Scientist: The target is the flagellar protein FliT from Gammaproteobacteria: MSVIPASFTSLVRTRRSLEKAYQSGDWESVREVDVLLGDCLNRAFDDSDRDTTVLIEELEKVLRLYANIVSTLPVQGVAADLKIGNTLQNNPPLD

The starting antibody Fv, numbered sequentially along each chain, is: VH: QVQLQQSGPRLVRPSQTLSLTCAISGDSVTSVTASWSWIRQSPSRGLEWLGRTSYRSRWRNDYAVSVKSRITVNPDTSRNQFTLQLNSVTPEDTALYYCARDNQIKDALDIWGQGTLVTVSS VL: QSALTQPASVSGSPGQSITISCTGTSSDNDYLAQVSWYQQHPDKAPKVLLYENSSRASGVSSRFSGSKSGNTASLTISGLQAEDQADYHCSSGFFDSGRVFGGGTKLTVL

Modelled complex:
């Protein structure tokens, strides 16, 4: 009887919101969602009911999405101001 | 301690604009983890979310479809408050109006104003 | 705006347990939706009881518990007390969309 933690569903919904904003070219919404994403990640990783395998898969999606955002929207803009995006880019990849 | 204090007229005539104010203490209208909502309550409709204003990198307003053409929610950072304007009211807009803080991380209305009963009648 | 369906009223005796349901209709809202619950005494503003389907707000008795299965959320009140007599509302929303409420449930403690 698996119950999906609320912290994980919040993270998935937030990533989907970020992806939608990026795909529609809505830079201001990208910045807005970026502000919230850090708290979502922290809550999901701090949740004692977390499924670590599923959570890491979601993090990989988040990292891939930010890589796309940064590569599409170079310097002088939204990419330089993204707090979570900059943090994730500075973390060494395990691959 | 966060508190919301409502003010505004209790009687409004049909076709006029309903205007209410919600003053915030203990938090900022620019808090990035919150949005600031108006809700109303009537016997026929129960609780009905009307709209909100929120600030993260810019101000964003979201409105319920049912009132979208008539509603405006405005923040006022200098007075740390937000207002509701509902245009062209009819007696069907008679309701108890609440402001509330929506905690955007937990998706819950965790702080409510005291309520203002607004009657729309000639 | 999609509706959340609650029973109009429920009743119970002191010491009993009762459950109030809240059923949504949206497919995108089914397993990812998070429901919050509010208690409202007469002539007072609603007060948050639960958020994220089952988390209790600060100061809320452990007699209040919540769950969600599919598109139905449930609020359970165990050990009913006279002061539990109130209206109960469920709600769902997200920062990038609007918010909806259920029709409300009047709980009578006999």
């Amino acid at each position: 009887m698996s119950v999906i933690p609320a912290s994980f569903t919040s993270l998935v919904r937030t990533r989907r919101s970020l992806e939608k904003a990026y795909q529609s070219g809505d830079w201001e919404s990208v910045r807005e969602v970026d502000v919230l994403l850090g708290d979502c990640l922290n809550r999901a990783f701090d949740d004692s009911d977390r499924d670590t395998t599923v959570l890491i898969e979601e993090l990989e999606k988040v990292l891939r999405l930010y890589a796309n955002i940064v590569s599409t929207l170079p310097v002088q803009g939204v990419a330089a101001d993204l707090k979570i995006g900059n943090t994730l880019q500075n973390n060494p990849p395990l691959d | 301690q966060v508190q919301l204090q409502q003010s505004g007229p209790r009687l409004v005539r049909p076709s006029q604009t309903l205007s209410l104010t919600c003053a915030i203490s203990g938090d900022s209208v620019t808090s990035v983890t919150a949005s600031w909502s108006w809700i109303r309550q009537s016997p026929s409709r129960g609780l009905e979310w009307l709209g909100r204003t929120s600030y993260r990198s810019r101000w964003r307003n979201d409105y319920a479809v049912s009132v979208k053409s008539r509603i405006t929610v405005n923040p006022d950072t200098s007075r740390n408050q937000f207002t509701l304007q509902l245009n062209s009211v009819t007696p069907e807009d008679t309701a108890l109006y609440y402001c509330a803080r929506d905690n955007q991380i937990k998706d819950a209305l965790d702080i409510w104003g005291q309520g203002t009963l607004v009657t729309v009648s000639s | 705006q999609s509706a959340l369906t609650q029973p109009a009223s429920v009743s119970g005796s002191p010491g009993q347990s009762i459950t109030i349901s809240c059923t949504g209709t949206s497919s995108d809202n089914d397993y990812l939706a998070q429901v919050s619950w509010y208690q409202q005494h007469p002539d007072k503003a609603p007060k948050v009881l639960l958020y994220e389907n089952s988390s209790r707000a600060s100061g809320v008795s452990s007699r209040f518990s919540g769950s969600k299965s599919g598109n139905t959320a449930s609020l359970t009140i165990s050990g009913l007390q006279a002061e539990d007599q109130a209206d109960y509302h469920c709600s769902s929303g997200f920062f990038d969309s609007g918010r909806v409420f259920g029709g409300g449930t009047k709980l009578t403690v006999l």

Colleague: Every structure and binding effect here is a computer prediction, not a measurement.

Scientist: The first mutant is VL L32E. The leucine lies against target Thr9, Arg13 and Arg16, with a backbone hydrogen bond to Arg13. What does glutamate do?

Colleague: It is about level by the score, so the starting Fv remains the working design. Glutamate only grazes target Arg13. Attraction to the nearby arginines may offset the lost packing.

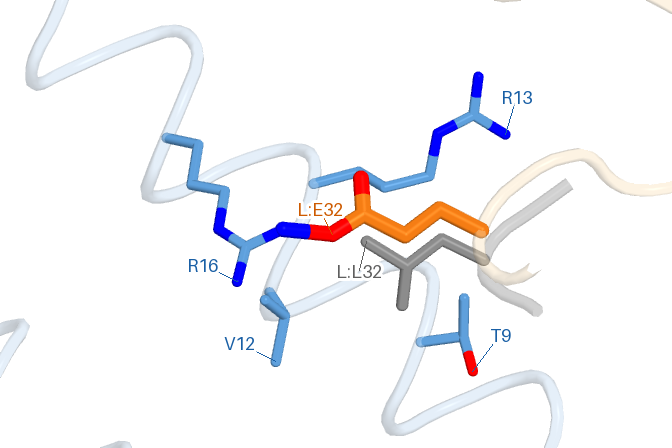
VL L32E, with the old side chain gray, the new one orange, and target Thr9, Val12, Arg13 and Arg16 blue. Only one of the repeated predictions is pictured each time, with dashes for its possible hydrogen bonds; some don't hold up in repeat predictions, and the text doesn't count them.

Scientist: What about VL L32D at that same leucine, together with VL F94P, whose phenylalanine rests on target Arg13?

Colleague: That mutant is predicted to bind far more weakly and has no reliable pose. Proline removes an aromatic ring and constrains the backbone, while aspartate gives up leucine's packing surface. Either could be responsible.

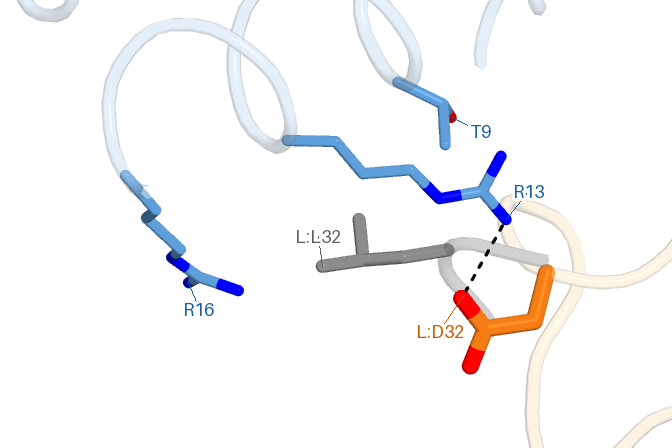
VL L32D beside target Thr9, Arg13 and Arg16.

Scientist: Next come VH S35G and VL N29D together. Neither original residue has a steady target contact.

Colleague: The pair is superior by the score and becomes the working design. VL Asp29 forms a salt bridge with target Arg16, while VH Gly35 makes no consistent contact. Elsewhere, VH Arg56 gains a hydrogen bond to the backbone of target Glu32, and VL Phe95 loses its packing on target Ser17. The salt bridge is a plausible cause, but neither replacement is tested alone.

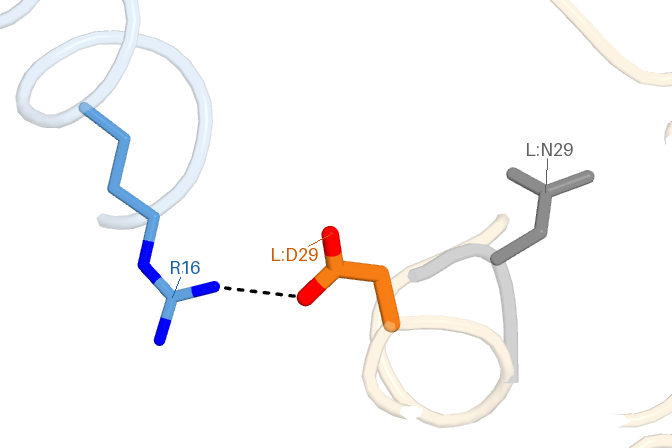
VL N29D and target Arg16, with the old binder overlaid on the new pose.

Scientist: VL Gly93, in CDR-L3, just brushes target Arg13. How does G93D fare?

Colleague: By the score it is far inferior, with no convincing placement on the target. A nearby arginine does not guarantee that an acid fits. The loop may need glycine's small size or backbone freedom.

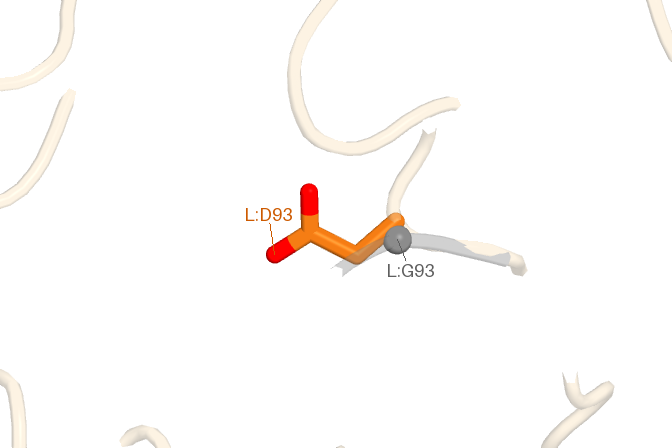
VL G93D overlaid on the earlier pose, with no target residue close enough to draw.

Scientist: Its neighbour VL Phe94 now lies against target Arg13 and Thr14. And F94D?

Colleague: Predicted binding is much weaker, and the pose is uncertain. A broad ring can cover the flat end and hydrocarbon stem of an arginine. Aspartate, like the earlier proline, probably cannot supply that surface.

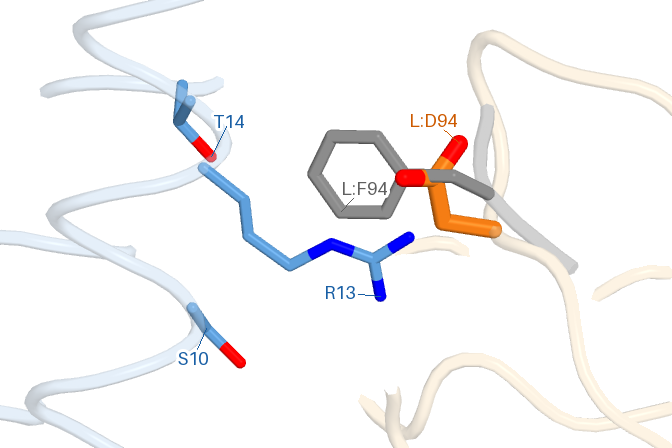
VL F94D overlaid on the earlier pose, near target Ser10, Arg13 and Thr14.

Scientist: VL Ser97 has no regular partner on the target. What happens with S97R?

Colleague: This mutant is predicted to bind more tightly, and the working design takes it on. VL Arg97 sits near target Arg13, a like charge, so its own contact does not explain the gain. VL Phe95 regains its packing on target Ser17, which may reflect an indirect effect on the loop.

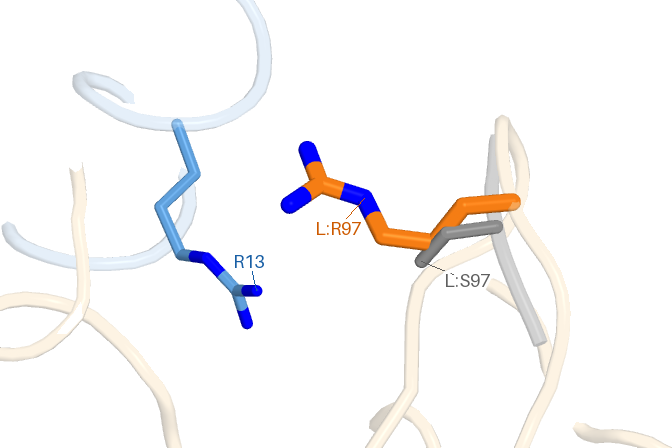
VL S97R near target Arg13.

Scientist: Suppose that arginine beside target Arg13 becomes tyrosine, VL R97Y.

Colleague: The result is far inferior by the score, and Arg97 stays. No dependable pose emerges, so the reason is unclear, though a rigid ring may suit this loop poorly.

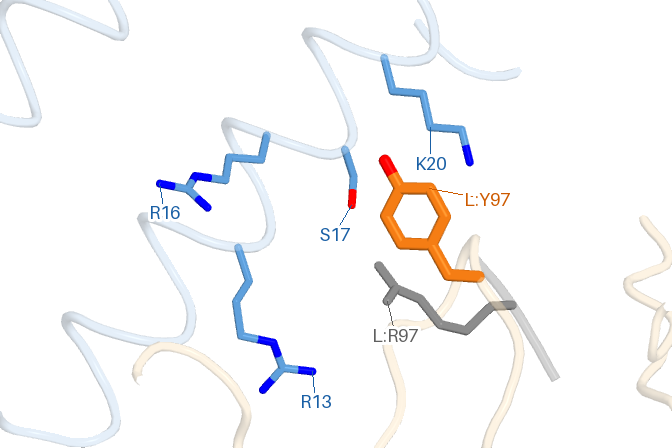
VL R97Y with target Arg13, Arg16, Ser17 and Lys20.

Scientist: In CDR-H2, VH Arg56 lies across target Glu32, Val35 and Leu36 and hydrogen-bonds to the Glu32 backbone. What does R56L give?

Colleague: Predicted binding is essentially unchanged, so the working design keeps arginine. Leucine covers the same residues without the hydrogen bond, and VH Ser57 settles against target Arg31. The hydrogen bonds from VH Ile105 to target Arg43 and from VL Glu52 to target Ser10 disappear, as does VL Phe95's packing on target Ser17. Much of this arginine's contribution seems to be aliphatic packing, which leucine can also provide.

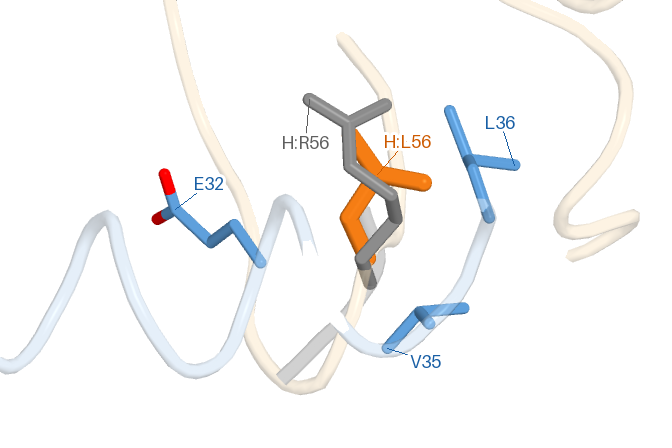
VH R56L against target Glu32, Val35 and Leu36.

Scientist: And VH R56Y, replacing the same arginine on that patch?

Colleague: Tyrosine is predicted to bind far more weakly, with no trustworthy pose. Since arginine and leucine both fit, the wide, stiff ring is a likelier problem than the loss of charge.

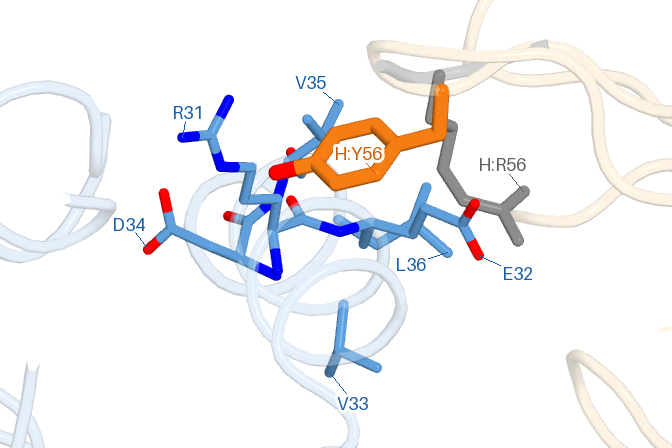
VH R56Y overlaid on the earlier pose, beside target Arg31 through Leu36.

Scientist: Back to VL Arg97, close to target Arg13. What if R97D reverses its charge?

Colleague: It comes out far inferior by the score and cannot be placed with confidence. Simple charge pairing would favor aspartate, so it does not account for this position. Loop conformation may matter more.

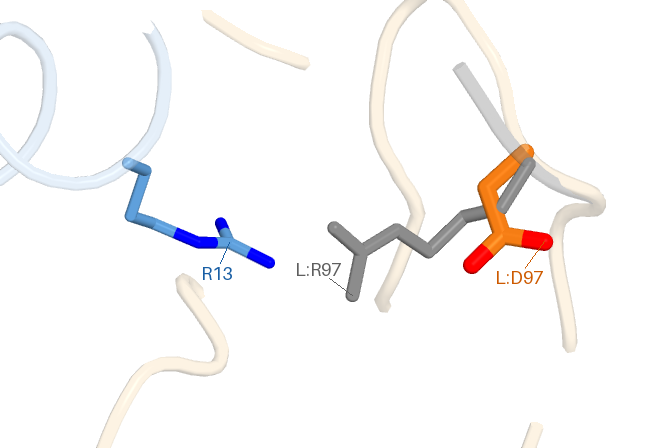
VL R97D overlaid on the earlier pose, near target Arg13.

Scientist: Now VL Q34D with VL G93D. The glutamine touches target Thr9 and hydrogen-bonds to Ser10, and the glycine skims target Arg13.

Colleague: Much weaker binding is predicted, and the antibody adopts a different pose. There, VL Asp34 forms a salt bridge with target Arg16 but approaches the like-charged Glu19, while VL Asp93 packs and pairs with target Lys20. New salt bridges need not mean a better interface. G93D alone is already very costly, so the effect of Q34D is unknown.

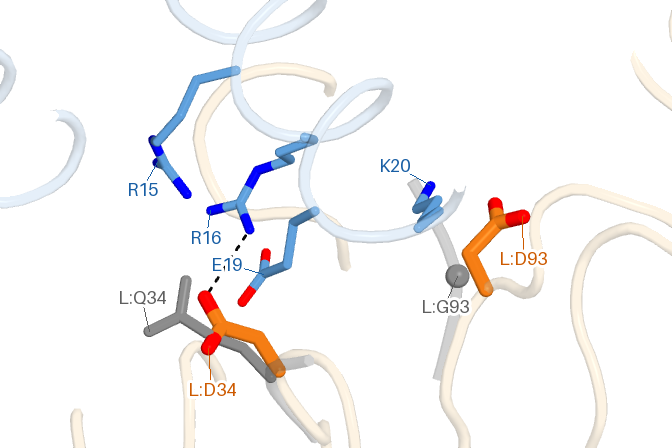
VL Q34D and G93D with target Arg15, Arg16, Glu19 and Lys20, the old binder overlaid on the new pose.

Scientist: VH Ser57 makes only glancing contact with target Glu28, Arg31 and Glu32. How about S57Y?

Colleague: The two are roughly tied by the score, and serine stays. Tyrosine rests against all of those residues and hydrogen-bonds to the backbone of target Glu28. Perhaps the cost of stripping water from this charged surface cancels the added contact.

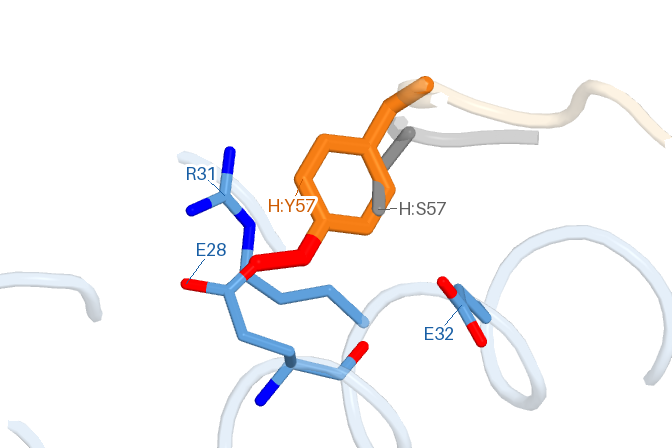
VH S57Y beside target Glu28, Arg31 and Glu32.

Scientist: Another mutant combines VH A108P and VL Q34L. The alanine has no stable target contact, and the glutamine meets target Thr9 and Ser10.

Colleague: That combination is inferior by the score. VH Pro108 makes no steady contact either. VL Leu34 lies against target Ala6 and Thr9 but cannot hydrogen-bond to Ser10, and VL Glu52 loses its own bond to that serine. VL Leu32 also slips off target Arg16, and VL Phe94 off target Thr14. The lost hydrogen bonds could explain it, but so could proline reshaping CDR-H3.

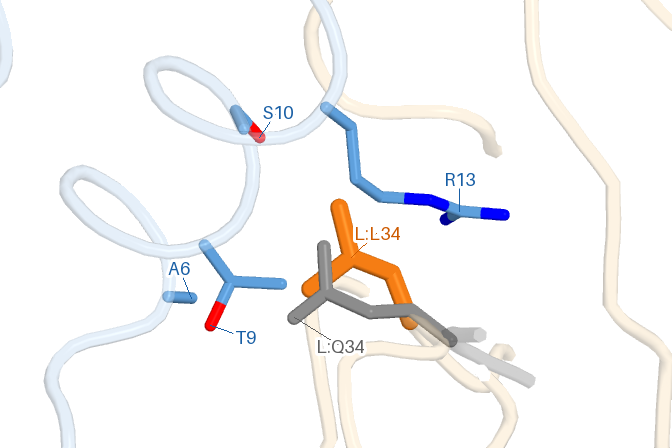
VL Q34L with target Ala6, Thr9, Ser10 and Arg13.

Scientist: What if that noncontacting alanine alone is replaced, as VH A108N?

Colleague: The mutant is predicted to bind more tightly and becomes the working design. Asparagine has no steady target contact itself. VH Lys106 now leans on target Arg43, while VH Ile105 loses its backbone hydrogen bond to that arginine and VL Phe95 loses its packing on target Ser17. The contacts give no clear explanation, though a shift in CDR-H3 is possible.

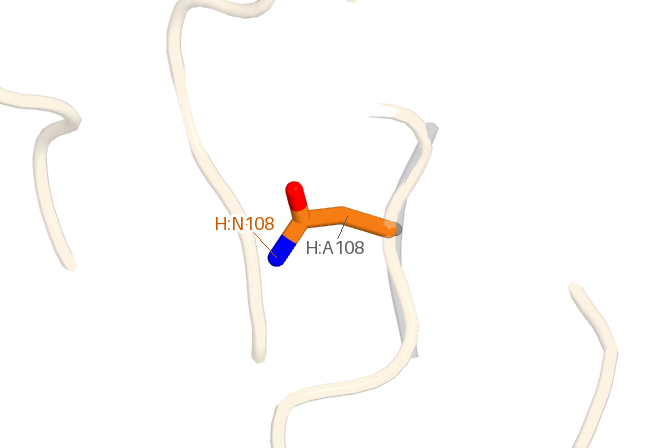
VH A108N, with no target residue near enough to show.

Scientist: Then VH K106N with VL F95Y. The lysine touches target Arg43, and the phenylalanine sits against target Thr14, Val33 and Leu36.

Colleague: Together they are far inferior by the score, leaving no credible pose. Asparagine may be too short to reach target Arg43, and tyrosine may push a hydroxyl into a largely nonpolar patch. The two effects cannot be separated.

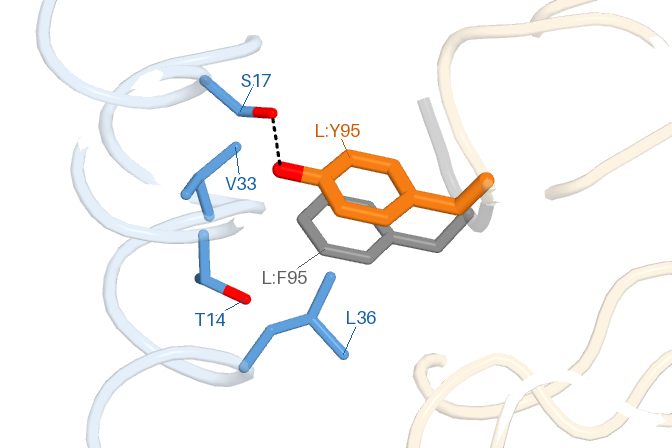
VL F95Y among target Thr14, Ser17, Val33 and Leu36.

Scientist: And VL F95V by itself, where the ring meets target Thr14, Val33 and Leu36?

Colleague: It is predicted to bind much more weakly, again without a well-defined pose. Valine is nonpolar too, but probably too short to span the patch that phenylalanine covers.

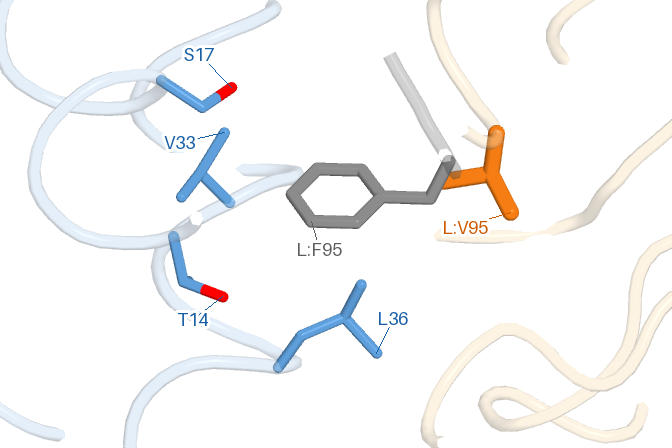
VL F95V overlaid on the earlier pose, with target Thr14, Ser17, Val33 and Leu36.

Scientist: Which design ranks highest overall?

Colleague: The one carrying VH S35G and A108N with VL N29D and S97R. It is far superior to the start by the score, and its interface is predicted with moderate confidence. Its sequence is: VH: QVQLQQSGPRLVRPSQTLSLTCAISGDSVTSVTAGWSWIRQSPSRGLEWLGRTSYRSRWRNDYAVSVKSRITVNPDTSRNQFTLQLNSVTPEDTALYYCARDNQIKDNLDIWGQGTLVTVSS VL: QSALTQPASVSGSPGQSITISCTGTSSDDDYLAQVSWYQQHPDKAPKVLLYENSSRASGVSSRFSGSKSGNTASLTISGLQAEDQADYHCSSGFFDRGRVFGGGTKLTVL

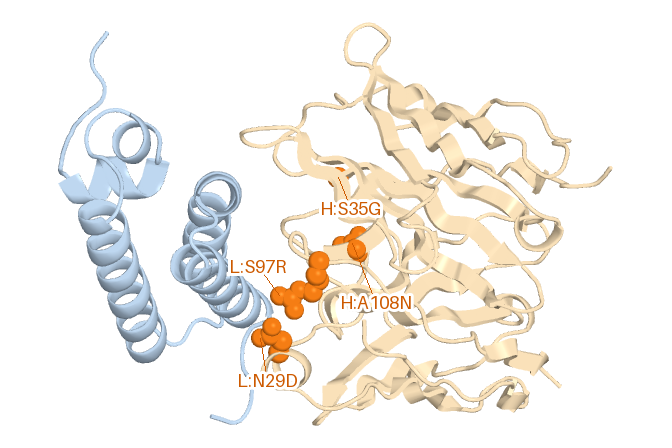
The final complex, with the target pale blue, the binder pale orange and side chains that differ from the start as orange spheres.

Scientist: So what does this target want from a binder?

Colleague: The predictions favor nonpolar packing on its helices, flanked by matched charges. In CDR-L3 they favor phenylalanine at VL 94, over target Arg13 and Thr14, and at VL 95, over target Thr14, Val33 and Leu36. They prefer glycine at VL 93 and arginine at VL 97. VH 56 suits arginine or leucine against target Glu32, Val35 and Leu36, while VH Ile105 and Lys106 cover target Arg43.

Around that packing, the modelled salt bridges join VH Arg58 and Arg60 to target Glu32, VL Asp29 to target Arg16, and VL Glu52 to target Arg43, though none is tested in isolation. VL Gln34 offers a hydrogen bond to target Ser10, and asparagine is favored at VH 108, apparently indirectly.

The predictions disfavor aspartate at VL 93, 94 or 97 despite the nearby target Arg13, as well as tyrosine at VH 56 or VL 97 and valine at VL 95. At these positions, shape and loop fit appear to count for more than an opposite charge.